User: Which surface of this fungal phosphoglycolate phosphatase does the nanobody cover?

Target: MPRVKYILLDCDNTLCLSERLAFEACTDLTNEVLEKWGKPERYTVDQLLEDFVGHNFRGMLVGLQKKHGFTMTPEEVDAYVDRELGAVTAKLSEKCKPCPGVPEQLEWAKQQGYPMSVVSTSAKPRVVASVKKTGIDHYFKDEHIFSAATSMEKPSSKPDPAIYNFACEKLGVANKDTVTVEDSKSGATAAMRAGIPLIGYVGVYGIEEGKEKMEQMAKLLTEECKAAVIMYDWKEFPECLKKIESL

Starting nanobody: EVQLVESGGRLVRTGGSLRLSCAASGFTFSDSILGWFRQAPGKEREVVAAIDGFEGRTWHADSVKGRFTISRDNAKNTVYLQMNSLKPEDTAVYYCAAKESGRFSFGDYQYWGQGTQVTVSS

Structure prediction before any mutation:
Amino acid sequence: MPRVKYILLDCDNTLCLSERLAFEACTDLTNEVLEKWGKPERYTVDQLLEDFVGHNFRGMLVGLQKKHGFTMTPEEVDAYVDRELGAVTAKLSEKCKPCPGVPEQLEWAKQQGYPMSVVSTSAKPRVVASVKKTGIDHYFKDEHIFSAATSMEKPSSKPDPAIYNFACEKLGVANKDTVTVEDSKSGATAAMRAGIPLIGYVGVYGIEEGKEKMEQMAKLLTEECKAAVIMYDWKEFPECLKKIESL
Amino acid sequence: EVQLVESGGRLVRTGGSLRLSCAASGFTFSDSILGWFRQAPGKEREVVAAIDGFEGRTWHADSVKGRFTISRDNAKNTVYLQMNSLKPEDTAVYYCAAKESGRFSFGDYQYWGQGTQVTVSS
């Protein structure tokens, strides 16, 4: 394979340790609701995760009312749901940290002459907050931070390949001449469906959940999503990229 | 492509039992969160039960806790909702839904079945 012409980077839990912080923001709103409705209970992140497995934020607010014995009007629920993005964005702007090794490897890639873009499912304000707080925003032109939720006329979500096709079109590159770094099954599937060579990043699972989950995700991204190489630590990025270019 | 196909909804008497099934294709259970939702006439859709993809952690709404049990069968790529001690207020259309694994996310479910009607008569 010739030299990669563009690197397409997922943001959440690939560049930035952002998913736990987003959930912290939701936990803060949950505790605000409980205080406003006069309930003494307060949640930690882990307690909220455990008590509301499989909920979205609106569903959690409905369950909270039943569990703690209070009532919100539909309008009050809507108001808190509408605040979710802003609360997440604020938390990321305050506390977001890069995945270990990211700033060093983005600098390396820049020095090697690789152009780079961000391709995310998340709303663009959230993505921008993360890359600015982590100090990596200067590696990307604003117009090359692509959001499936907010950058396209018709919003989409991974695993639909639409955002990758859109990004490649806007960048003026063929999909096959690029590489994607993704941590999730949905993002990896989107890249596979777009015909883009994939580096599967799994180091975040080792950090957040442990070695067993990291190895499970490595197997999944390889077998189900056809990742060409698995990256366990960002320090491996130059070697992973060389392997992509050897294909 | 991801498909979710519910089955098992029917008319049952109060106090009866029913098992709903959701056959999944196009993805692996170990990497997805699956949920059962219901929508009664004139009410908003609500989550009834959910199951984590990798660890098999479960959650059940208080209104069904002790009566309903979500479970999964990896050999059949199927998630179940066992419904015991049924009450008229359990009458609803029941939907299966799936979203990608991401335990730190309150993200919306990405895939939905067409629904199966459960009716509980006096």

Model: It covers the target's Val53–Asn56 loop, a neighboring hydrophobic patch including Phe23, Leu49 and Phe57, and a charged edge around Lys185 and Glu209. All structures here are computer models, and binding effects are predicted from them, not measured. Numbering is sequential along each chain, without an antibody scheme.

User: What do the binder substitutions Thr28Asp and Glu100His do?

Model: Thr28 in CDR1 grazes target Lys185 and Glu224, while Glu100 in CDR3 hydrogen-bonds to target Ser186. The pair is expected to help and becomes the baseline, the design to build on and compare against. Asp28 rests against target Lys185, and His100 against Pro159. Attraction to the lysine may outweigh repulsion from Glu224, though either substitution could be responsible.

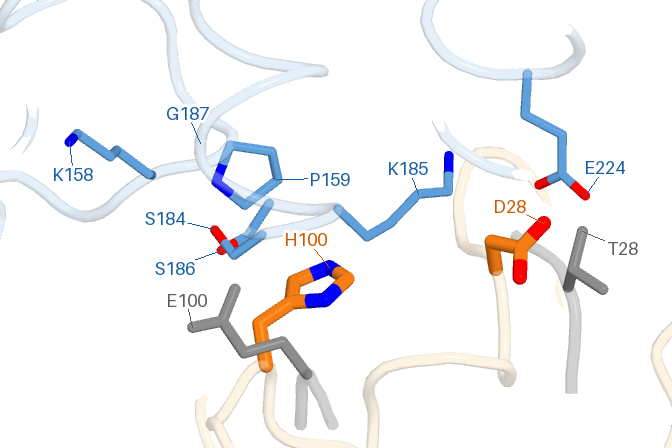
Thr28Asp and Glu100His, with old side chains gray, new ones orange, and target residues including Pro159, Lys185 and Ser186 blue. Each close-up shows one of several predicted models, with close polar atoms joined by dashes; the text counts only contacts that most of the models share.

User: What about Asp28Thr, Phe104Gly and Asp108Glu?

Model: Asp28 meets target Lys185. In CDR3, Phe104 lies against target Glu19, Arg20, Phe23, Val45 and Leu49, and Asp108 hydrogen-bonds to Asn56. This variant is expected to hurt badly and is dropped. No reliable binding arrangement emerges. Losing the ring is a plausible cause, but is not isolated.

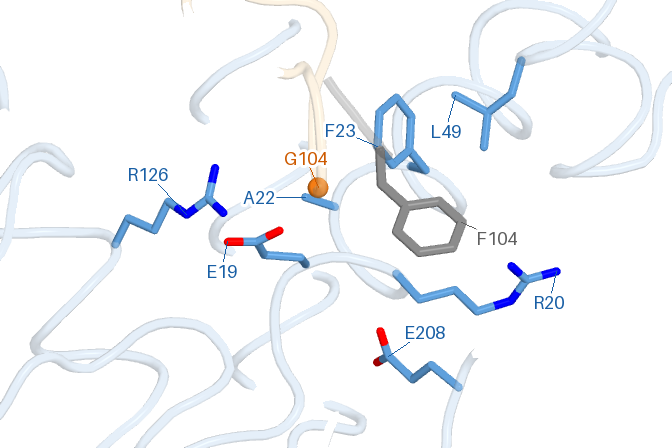
Phe104Gly beside target Glu19, Arg20, Phe23 and Leu49.

User: And Glu55Asp with Arg103Lys?

Model: Both sit near like charges: Glu55 in CDR2 by target Glu209, and Arg103 in CDR3 by target Arg20. Together the substitutions are expected to hurt, so the baseline stays. Asp55 has no stable contact, and Lys103 forms a salt bridge with Glu209. These seemingly favorable changes don't explain the result.

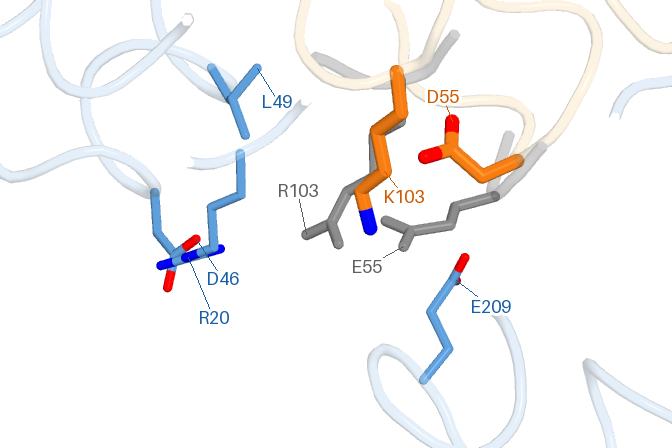
Glu55Asp and Arg103Lys with target Arg20 and Glu209.

User: How do Asp28Gln and Arg57Asn fare?

Model: Asp28 touches target Lys185, and Arg57 in CDR2 leans on target Val53. Replacing them is expected to hurt, and neither substitution is kept. Gln28 hydrogen-bonds to Lys185 through its backbone, while Asn57 only brushes the target. Lost charge attraction or reduced packing may be the cost.

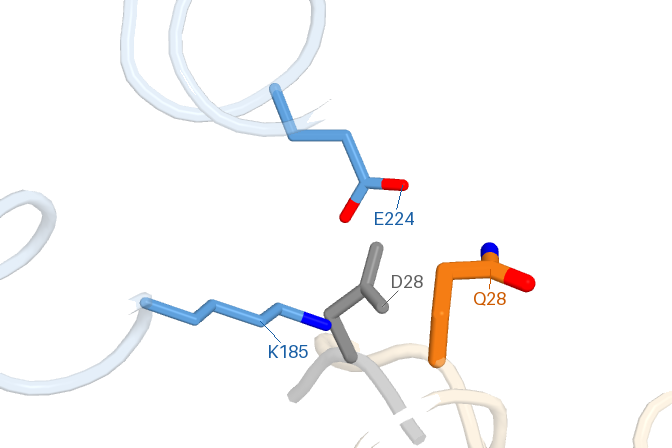
Asp28Gln near target Lys185 and Glu224.

User: What happens with Phe104Tyr and Gly107Ser?

Model: Phe104 covers the patch around target Phe23, and Gly107 skims target His55 and Asn56. This variant is expected to help and becomes the baseline. Tyr104 preserves the ring's contacts and adds a hydrogen bond to target Arg20, while Ser107 remains peripheral. Binder Arg57 also gains a salt bridge to target Glu50. Either new interaction could contribute.

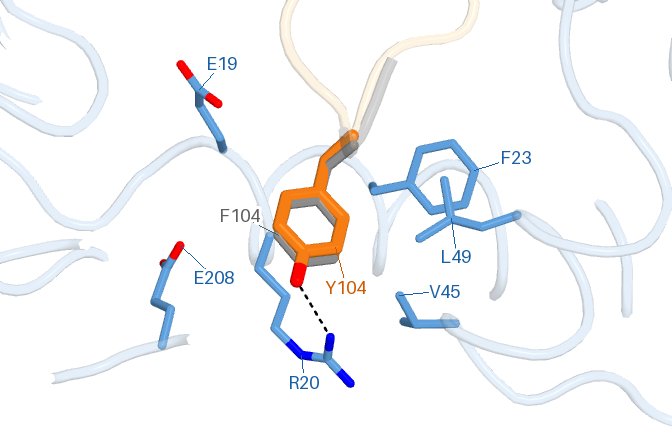
Phe104Tyr among target Glu19, Arg20, Phe23 and Leu49.

User: What about Arg57Lys, His100Tyr and Gln110Tyr?

Model: Arg57 contacts target Glu50 and Val53, His100 lies against target Lys158 and Pro159, and Gln110 hydrogen-bonds to target Ser157. The combination is expected to hurt and is set aside. Tyr100 packs similarly, but Lys57 retains only the Glu50 salt bridge, and Tyr110 loses the hydrogen bond. Those losses may account for it.

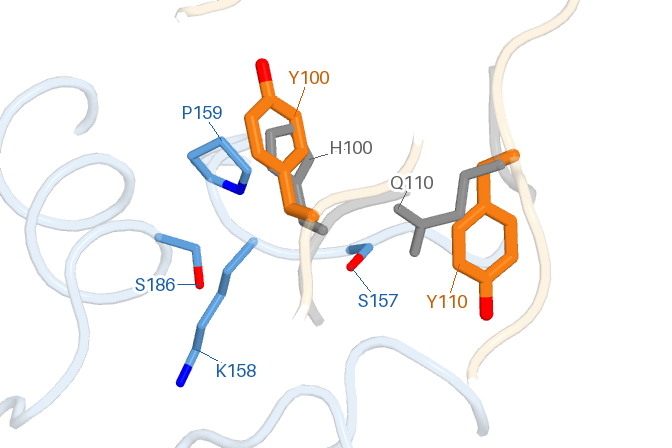
His100Tyr and Gln110Tyr beside target Ser157, Lys158 and Pro159.

User: And Gly102Ser with Arg103Lys?

Model: Gly102 hardly reaches target Glu19, and Arg103 now forms a salt bridge with target Glu209. These substitutions are expected to help, and both carry forward. Ser102 hydrogen-bonds to Glu19, while Lys103 keeps the bridge. Since Arg103Lys also appears in a losing variant, serine's new bond is the likelier contributor, though it is not tested alone.

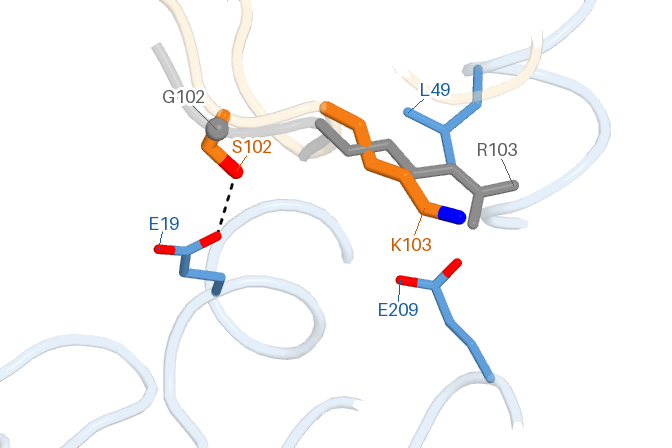
Gly102Ser and Arg103Lys with target Glu19 and Glu209.

User: What do Ser101Gly and Ser105Glu do?

Model: In CDR3, Ser101 has no consistent target partner, and Ser105 lightly touches target Phe23 and His55. The pair is expected to make little difference, leaving the baseline unchanged. Neither replacement adds a contact, which may be why.

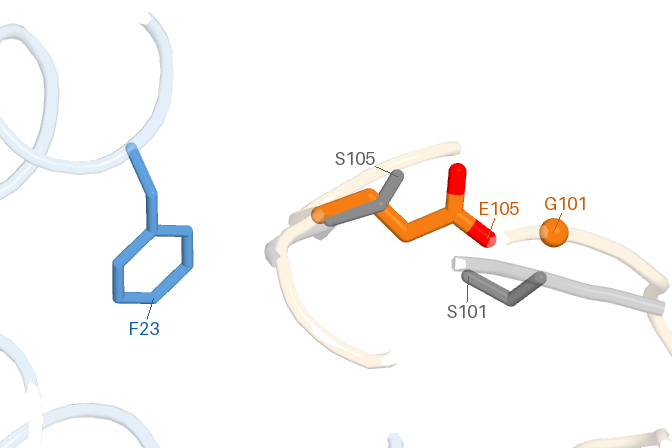
Ser101Gly and Ser105Glu with target Phe23.

User: How about Tyr104Ala, Ser107Asn and Tyr109Lys?

Model: Tyr104 covers the target's Phe23 patch, Ser107 skims His55 and Asn56, and Tyr109 rests on target Gly54, hydrogen-bonding to its backbone. This set is expected to hurt severely and is discarded. The binder cannot be placed with confidence, perhaps because two aromatic supports disappear at once.

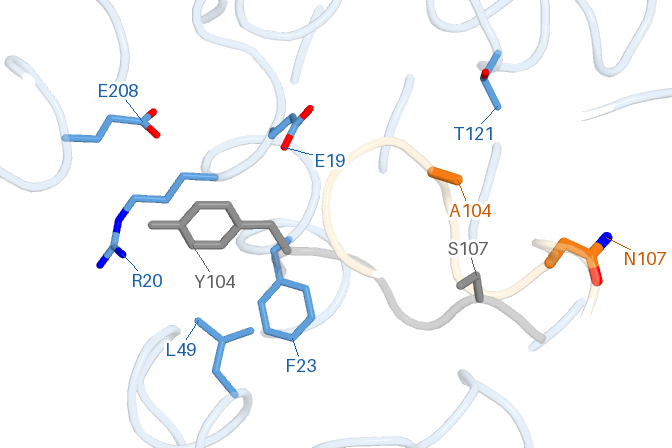
Tyr104Ala and Ser107Asn, overlaid on the baseline's pose, with target Glu19, Arg20 and Phe23.

User: And Ser32Ala with Gly56Leu?

Model: Neither Ser32 in CDR1 nor Gly56 in CDR2 steadily touches the target. The effect is expected to be about neutral, so the baseline stands. Both replacements stay out of contact. Elsewhere, binder Glu46 gains a salt bridge to target Lys66, while binder Asp31 loses a hydrogen bond to Ser186.

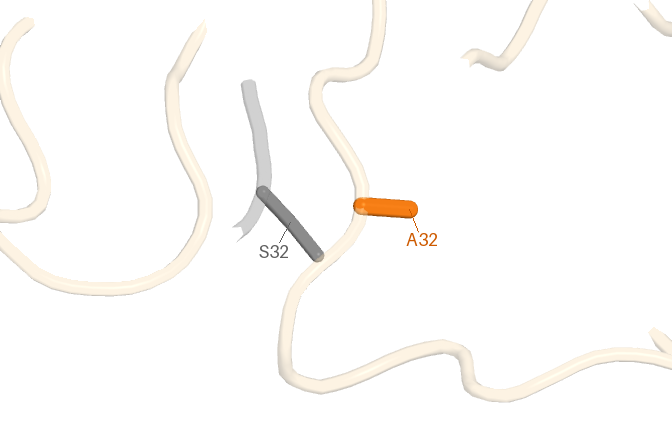
Ser32Ala, with no target residue close enough to draw.

User: What comes of Asp28Thr, Tyr104Gly and Ser107Gly?

Model: Asp28 forms a salt bridge with target Lys185, Tyr104 covers the Phe23 patch, and Ser107 grazes the target loop. The variant is expected to hurt greatly and is not kept. Its placement is uncertain. Thr28 and Gly107 both occur in the starting binder, so suspicion falls mainly on the missing ring.

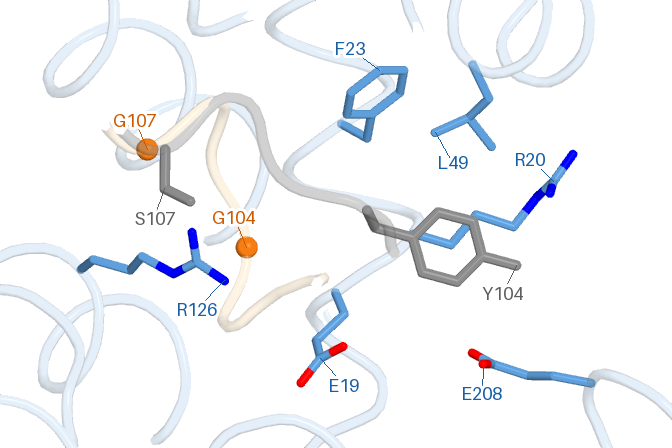
Tyr104Gly and Ser107Gly, overlaid on the baseline's pose, with target Arg20, Phe23 and Leu49.

User: What about Gly26Arg, Ile33Tyr and Ser101Gly?

Model: Ile33 in CDR1 just reaches target Gly54, while Gly26 and Ser101 lack stable contacts. The trio is expected to help and becomes the baseline. Tyr33 lies against target Val53 and Gly54, whereas Arg26 and Gly101 remain unengaged. The larger ring probably covers the loop better, although indirect effects from the others are possible.

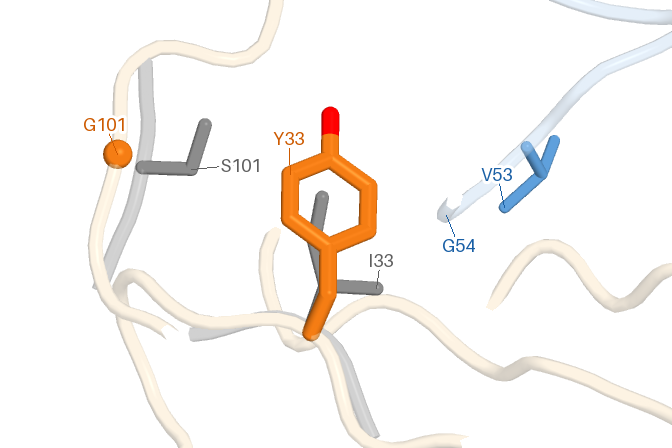
Ile33Tyr and Ser101Gly with target Val53 and Gly54.

User: How do Arg57Pro and Tyr109Asp fare?

Model: Arg57 leans on target Val53, and Tyr109 holds Gly54 through packing and a hydrogen bond. This pair is expected to hurt sharply and is dropped. No dependable complex is predicted. Proline may distort CDR2, and the short, charged aspartate probably cannot replace tyrosine's reach.

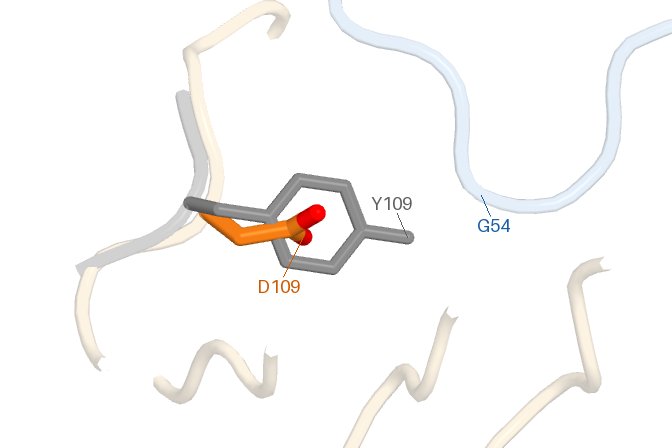
Tyr109Asp, overlaid on the baseline's pose, with target Gly54.

User: And Lys99Thr with Phe106Trp?

Model: In CDR3, Lys99 hydrogen-bonds to the backbone of target His55. Phe106 nestles among target Phe23, Leu48, Phe52, His55, Asn56, Phe57 and Met60, with a backbone hydrogen bond to Phe57. Changing both is expected to hurt, so the baseline holds. Both bonds vanish, and Trp106 gains target Cys26 but loses Phe52 and His55. A new backbone bond from binder Ser107 to His55 apparently cannot compensate.

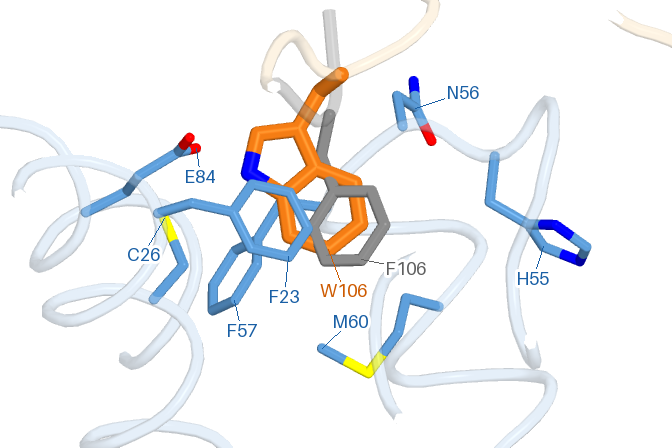
Phe106Trp among target Phe23, Cys26, Phe57 and Met60.

User: What about Arg57Trp and Phe106Ile?

Model: Arg57 touches target Val53, and Phe106 fills that largely hydrophobic pocket. The variant is expected to hurt substantially and is set aside. Trp57 adds contacts with target Leu49 and Glu50. Ile106 keeps the backbone bond but trades target Leu48, Phe52 and His55 for Cys26 and Glu84, while binder Gln110 loses its bond to Ser157. Branched isoleucine may fit less well than a flat ring, though Trp57 could share the blame.

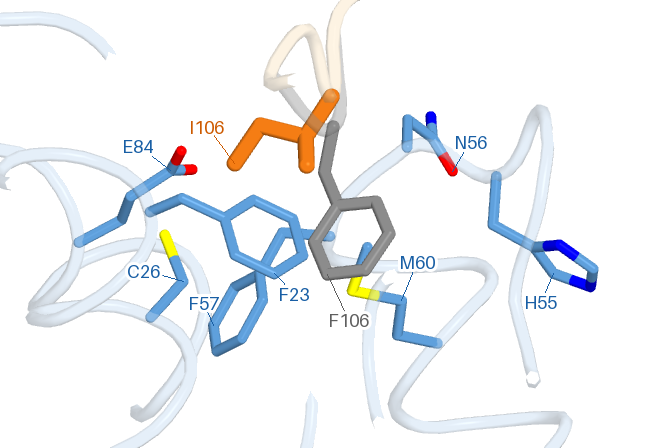
Phe106Ile among target Phe23, Phe57, Met60 and Glu84.

User: Which design is best overall, and what does this target want?

Model: The best is the baseline established by Gly26Arg, Ile33Tyr and Ser101Gly: EVQLVESGGRLVRTGGSLRLSCAASRFDFSDSYLGWFRQAPGKEREVVAAIDGFEGRTWHADSVKGRFTISRDNAKNTVYLQMNSLKPEDTAVYYCAAKHGSKYSFSDYQYWGQGTQVTVSS

It also carries Thr28Asp, Glu100His, Gly102Ser, Arg103Lys, Phe104Tyr and Gly107Ser. Its interface is modelled confidently, and its predicted binding is far better than the starting nanobody's.

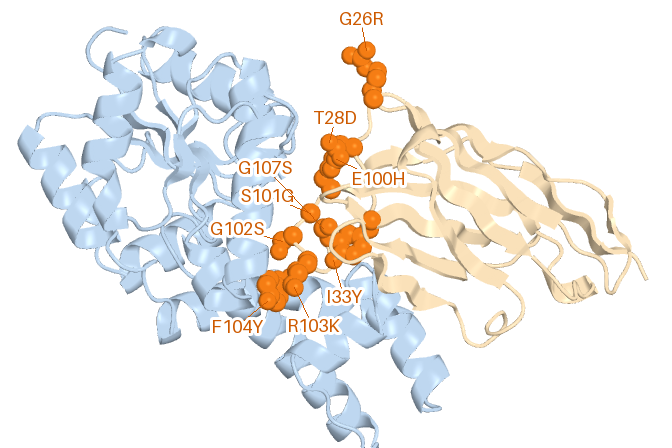
The whole final complex, with the target pale blue, the binder pale orange, and side chains that differ from the start as orange spheres.

The predictions favor an aromatic core on the binder: Phe106 in the hydrophobic pocket, Tyr104 across target Arg20 and Leu49, and Tyr33 and Tyr109 over target Gly54, whose lack of a side chain leaves the backbone accessible.

Around that core, they favor matched polar partners: binder Asp28 for target Lys185, Ser102 for Glu19, a positive residue at 103 for Glu209, Lys99 for the His55 backbone, Asp108 for Asn56, and Gln110 for Ser157. Binder Arg57 and His100 supply additional packing.

They disfavor tiny residues at binder position 104, charges at 109, tryptophan or isoleucine at 106, and replacing Arg57. Because every variant combines substitutions, each single-position preference remains an inference.